User: The target is a DUF6848 domain-containing protein from Eubacteriales, possibly just one domain of it. The binder is a nanobody, numbered sequentially along its chain.

Target: MEDKSKEKSLKVEELKKKYGKLYEIKTEIEPRGEYETVAMLFYFKKPKTSSFNRYIRDMSKDSIRAMNNFVRDNIIEEQLEEIESQLEKYPALGLGVGEKLLSMLGLPKTTNFKLL

Starting nanobody: QVQLVESGGGLVQAGGSLRLSCAASGYTGGIRIVGWFRQAPGKEREGVAAMFLLTDVALYADSVKGRFTISRDKGKNTVYLQMDSLKPEDTATYYCAALDVRSPKDYKEHWGQGTQVTVSS

This is the structural model for those sequences.
């Protein structure tokens, strides 16, 4: 049997070689239903400007679908099937994942409460 | 149950400014995103700006970046769109919308009725 700890460490290093910088998002999923959750680690590429522009444009049609497409566009290929199965069961899961990704990118935050 | 009402639209000359308001009423505890959208006659509705309420992250369409600012007043359940350096191509009906999320399976979009912005040359 392969050493699960060593194999996992090498796989992350191989992913970094393939994709460059990766963003790690921890989220909880329900693989078997409503009673128990499992934490999963998902890895994302840095979104390109075109991906942000597509998200903002598509929100007018369906904001959940727009976010789920943003997630699909930016997750590593190795995890696409897993995230797809979760998004099919839990469409708003992509919002939580995508929101965390956006917060990690150092985008500007609004802090202004004075509006005059 | 959630209701959104836009205000602050009007007629303004190119280069001018307007501030739109989106006031929310009803139970707002599940709202995760508020966005501003616009639709000109004969065009598809497009996203202008969005704010994620848990993180205060803001996103903007490229066509308005640097000119428009989304913000909010938590005490008044109101989101604003400050529009500076307005151009004739900004002429549209502007809508606010909110994504209301109760669970990973239970979500709803709420839309306002819109407010007209007209920018004359």

Where is the site?

Expert: It spans target helices carrying Y55, M59, I64, L95 and E99, plus loop residues around Y90 and T110. The nanobody meets it with all three CDRs and some framework. All structures and binding effects here are computed, not measured. Each trial is compared with the incumbent, the best design so far.

User: What does L53V do in the nanobody's CDR2?

Expert: It is predicted to improve binding and joins the incumbent. Leucine has no steady target contact, and the shorter valine only grazes the target's E99, so the contacts leave the gain unexplained.

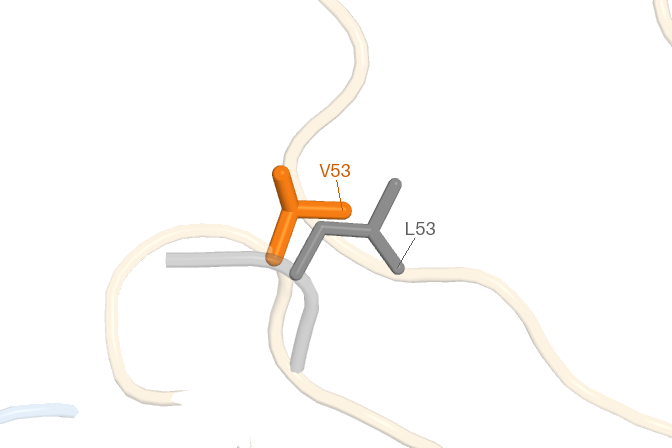
L53V, with no target residue near enough to draw; close-ups show old side chains in gray, new ones in orange and target residues in blue. In every panel, a dashed line is a polar contact in that particular model; the discussion ignores those that don't recur across predictions.

User: And F52L, next door?

Expert: Predicted affinity is lower, so phenylalanine stays. Its ring lies against the target's Y55, M67, L95, E99 and L102, whereas leucine keeps only E99 and L102. The smaller side chain probably underfills this largely hydrophobic patch.

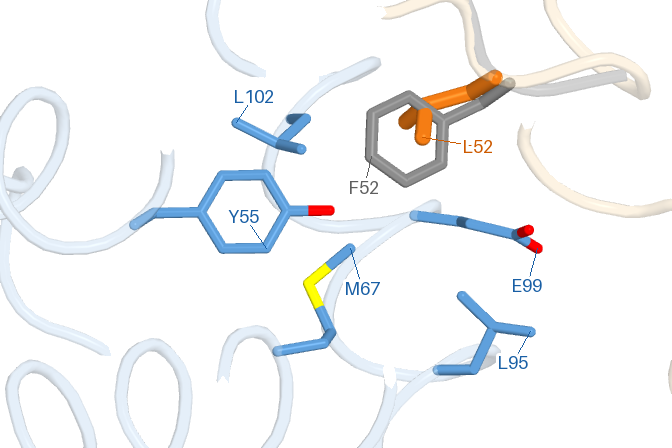
F52L with target residues Y55, M67, L95, E99 and L102.

User: How does L99Y fare in CDR3?

Expert: It ranks far worse and is dropped. Leucine rests against the target's I64, but with tyrosine the complex cannot be modelled reliably. The ring may be too bulky, though there are no trustworthy contacts to confirm that.

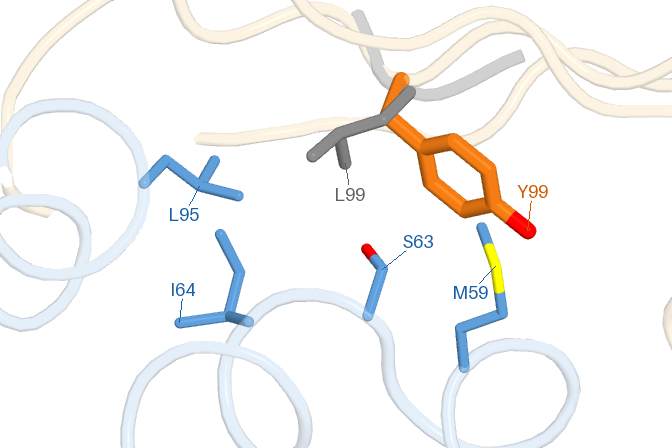
L99Y with target residues M59, S63, I64 and L95.

User: What about T55E in CDR2?

Expert: It ranks about the same, and the incumbent stands. Threonine touches the target's S103 and makes a backbone hydrogen bond to K109. Glutamate keeps S103, loses that bond and lies against the target's E99. The added contact may offset the repulsion between like charges.

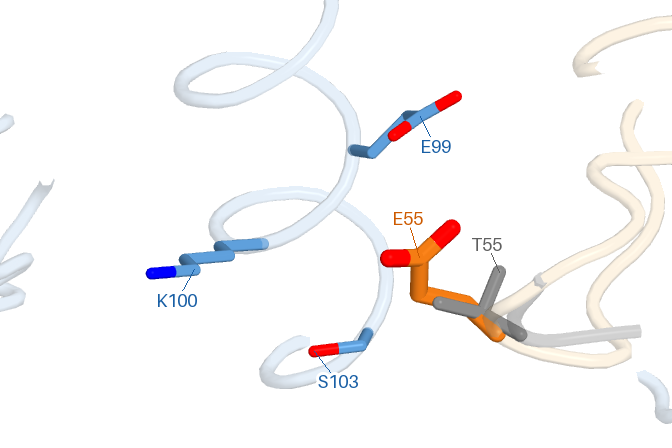
T55E with target residues E99, K100 and S103.

User: What happens with L99K?

Expert: This mutation is predicted to impair binding severely, so leucine remains. The modelled arrangement is too uncertain to say what replaces the contact with the target's I64. A long, charged side chain plausibly fits poorly beside that hydrophobic residue.

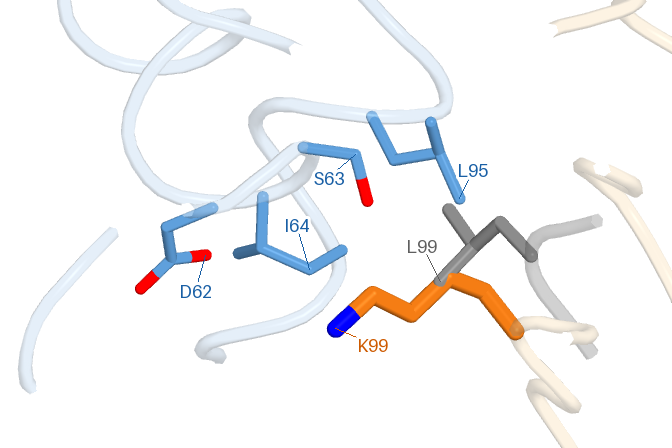
L99K with target residues D62, S63, I64 and L95.

User: And M51S in CDR2?

Expert: It is predicted to be harmless, but is not adopted. Like methionine, serine touches the target's T110, and it adds a hydrogen bond there. The nanobody's D56 and R72 also gain contacts with T110, all without a clear predicted benefit.

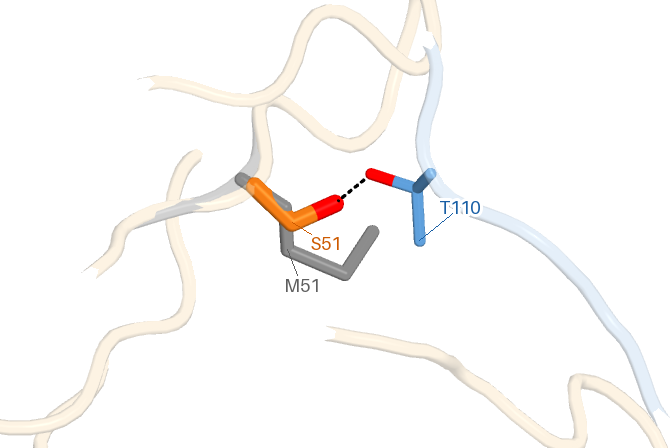
M51S with target residue T110.

User: How does L99F compare?

Expert: Predicted affinity is much lower, and the incumbent is unchanged. Phenylalanine leaves the target's I64 for M59 and S63. New contacts elsewhere, including a salt bridge from framework E44 to the target's K61, do not compensate. Together with tyrosine and lysine, this suggests little room for anything larger than leucine.

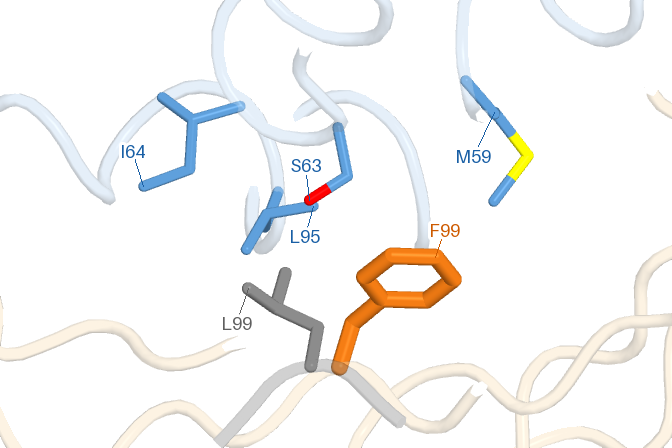
L99F with target residues M59, S63, I64 and L95.

User: What does Y107I do in CDR3?

Expert: It ranks far worse, so tyrosine is retained. Isoleucine preserves the contacts with the target's I64 and P91 and adds A92. However, CDR1 residues R32 and I33 lose the target's L95, and R32 loses its salt bridge to E99. The ring may help seat the nanobody so that CDR1 can reach.

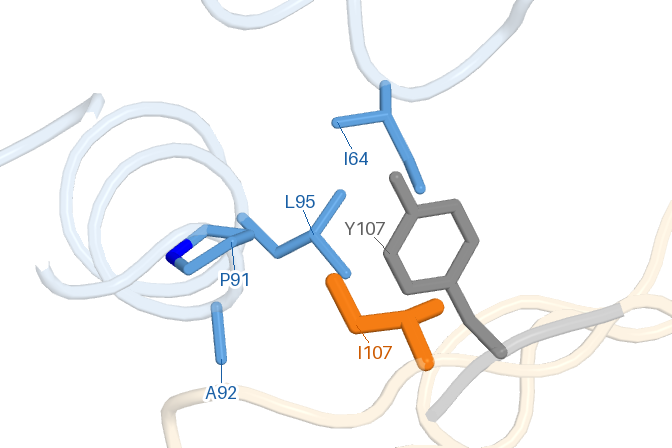
Y107I with target residues I64, P91, A92 and L95.

User: And K105Y in the same loop?

Expert: It is predicted to be harmful and is discarded. Lysine lies against the target's Y90. Tyrosine keeps that contact, adds K89 and P91, and hydrogen bonds to the K89 backbone. These extra contacts do not explain the decline.

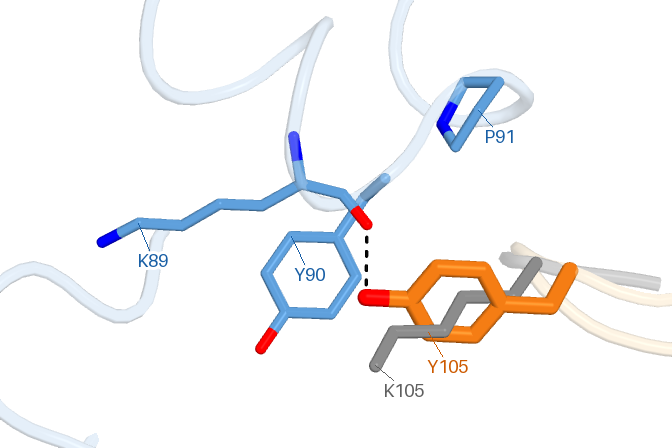
K105Y with target residues K89, Y90 and P91.

User: What about I33V in CDR1 together with P104L in CDR3?

Expert: The pair is predicted to improve binding, and both mutations enter the incumbent. Valine touches the target's L95, as isoleucine does. Leucine keeps proline's contact with the target's Y90 and its backbone hydrogen bond with A92, while also reaching I29 and L93. That wider hydrophobic contact could help, but neither mutation is tested alone, so neither can take the credit.

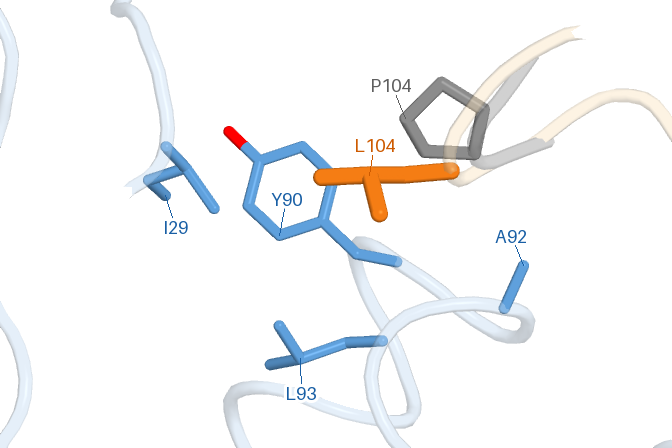
P104L with target residues I29, Y90, A92 and L93.

User: And A58P in CDR2 with S103D in CDR3?

Expert: Together they rank far worse, and neither is kept. Alanine makes a backbone hydrogen bond with the target's P108, whereas proline, lacking an amide hydrogen, merely rests against P108 and K109. The nanobody's D56 also loses a hydrogen bond to the target's T110. At nanobody position 103, both serine and aspartate just brush the target's A92. Disrupted backbone pairing is a plausible cause, but the mutations' effects cannot be separated.

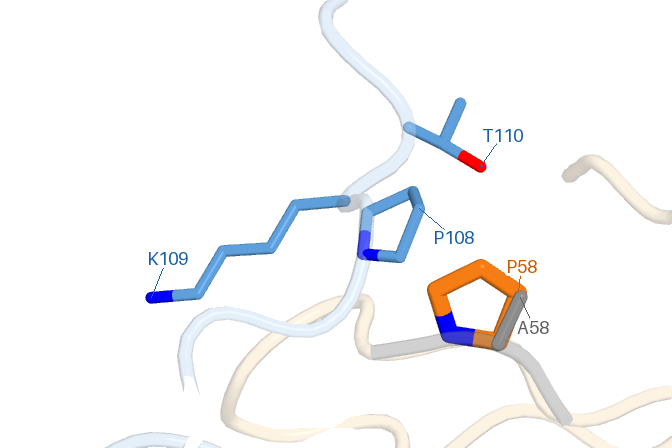
A58P with target residues P108, K109 and T110.

User: How does T55V turn out?

Expert: Predicted affinity is higher, and valine becomes part of the incumbent. Swapping threonine's hydroxyl for a methyl preserves the contact with the target's S103 and adds E99. Glutamate also reaches E99 without a gain, so the advantage may lie in a compact, nonpolar shape.

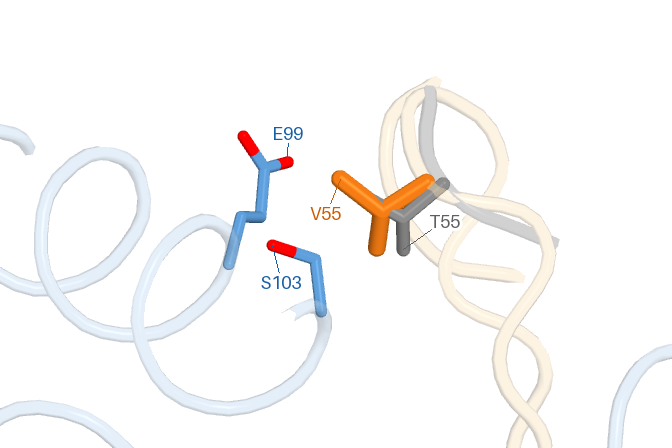
T55V with target residues E99 and S103.

User: What does V55I do from there?

Expert: It leaves predicted binding about level, so valine stays. Isoleucine retains the target's E99 and S103, and adds L102 and a backbone hydrogen bond to K109. Meanwhile the nanobody's V57 loses L102, so the extra carbon may largely trade one contact for another.

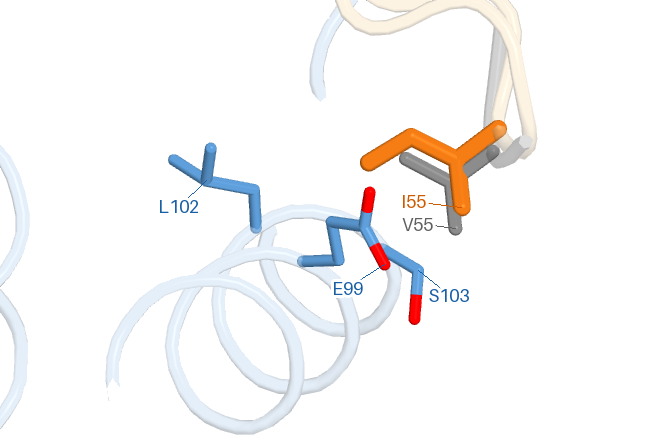
V55I with target residues E99, L102 and S103.

User: And L99S?

Expert: It ranks about the same and does not displace the incumbent. Serine still touches the target's I64 and adds a hydrogen bond to S63, while the nanobody's Y107 shifts from the target's P91 to its D62. Since the three larger replacements all rank far worse, size seems to matter more here than hydrophobicity.

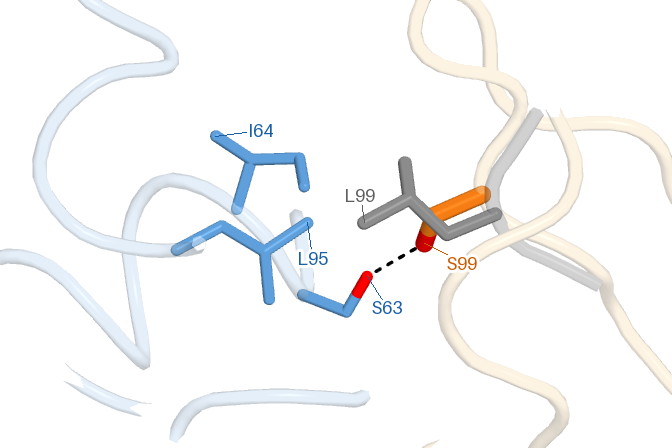
L99S with target residues S63, I64 and L95.

User: What about A50W in CDR2?

Expert: It is predicted to impair binding, so alanine remains. Tryptophan keeps alanine's contact with the target's M59 and adds I56. But the nanobody's D62 loses its hydrogen bond to the target's N53, and its E109 loses a contact with S63. The large ring may nudge the surfaces out of alignment.

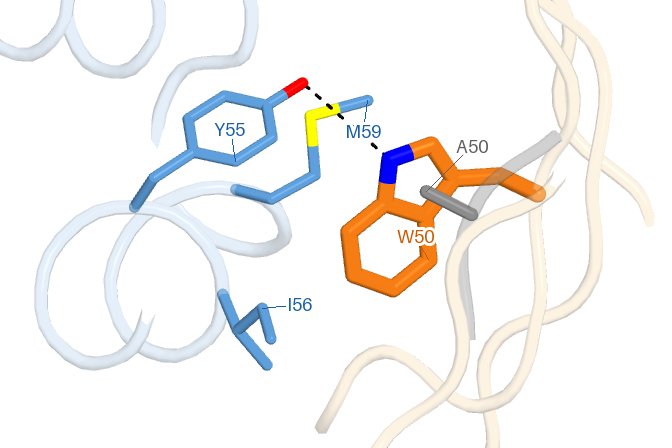
A50W with target residues Y55, I56 and M59.

User: And D56T, also in CDR2?

Expert: It is predicted to be neutral and is not carried forward. Threonine retains aspartate's backbone pairing with the target's T110 and adds another hydrogen bond to it. The interaction runs through the main chain, which may be why either side chain serves.

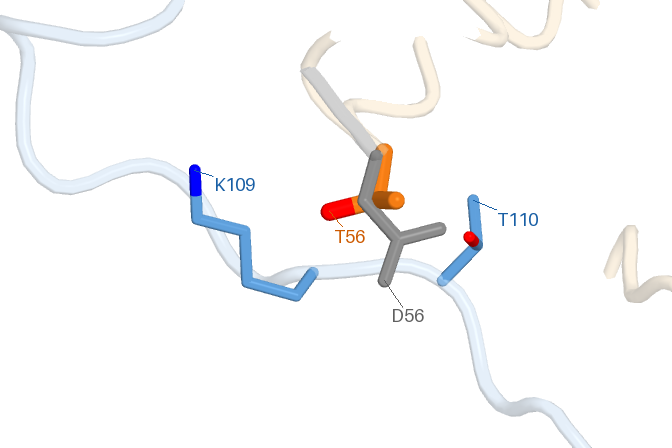
D56T with target residues K109 and T110.

User: Which design is best overall?

Expert: The incumbent carrying I33V, L53V, T55V and P104L. It ranks far better than the start, and its interface is predicted with confidence.

Final nanobody: QVQLVESGGGLVQAGGSLRLSCAASGYTGGIRVVGWFRQAPGKEREGVAAMFVLVDVALYADSVKGRFTISRDKGKNTVYLQMDSLKPEDTATYYCAALDVRSLKDYKEHWGQGTQVTVSS

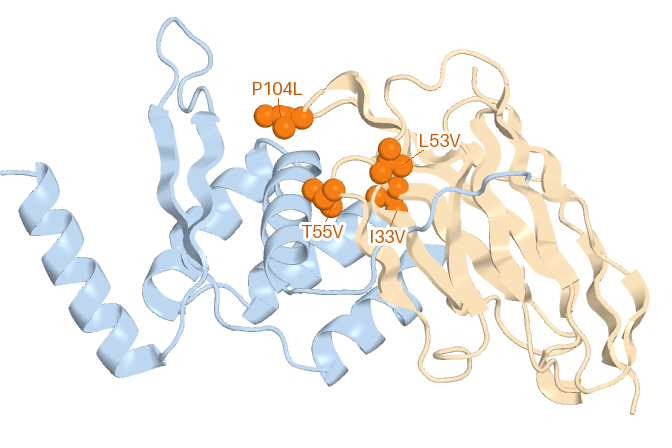
The whole final complex, with the target pale blue, the nanobody pale orange and side chains that differ from the start as orange spheres.

User: What does this target want from a binder?

Expert: In CDR2, the predictions favor an aromatic F52 against the target's Y55, M67, L95 and L102, a small residue at 50, and valine at 53 and 55. They also appear to favor a backbone free to pair with the target's P108–T110 loop, while the side chains at binder positions 51 and 56 tolerate the polar swaps tried.

In CDR3, they favor Y107 against the target's I64 and P91, lysine over tyrosine at 105, and nothing larger than leucine at 99. Leucine at 104, beside the target's Y90 and L93, is supported only in combination with V33. The binder's R32 forms a salt bridge with the target's E99, and its framework reaches M59, S60, T111 and F113, though no trial mutates those binder residues.

The predictions argue against shrinking the binder's aromatics at 52 and 107, adding bulk at 50 or 99, and combining P58 with D103. Extra contacts alone are no guarantee of higher predicted affinity.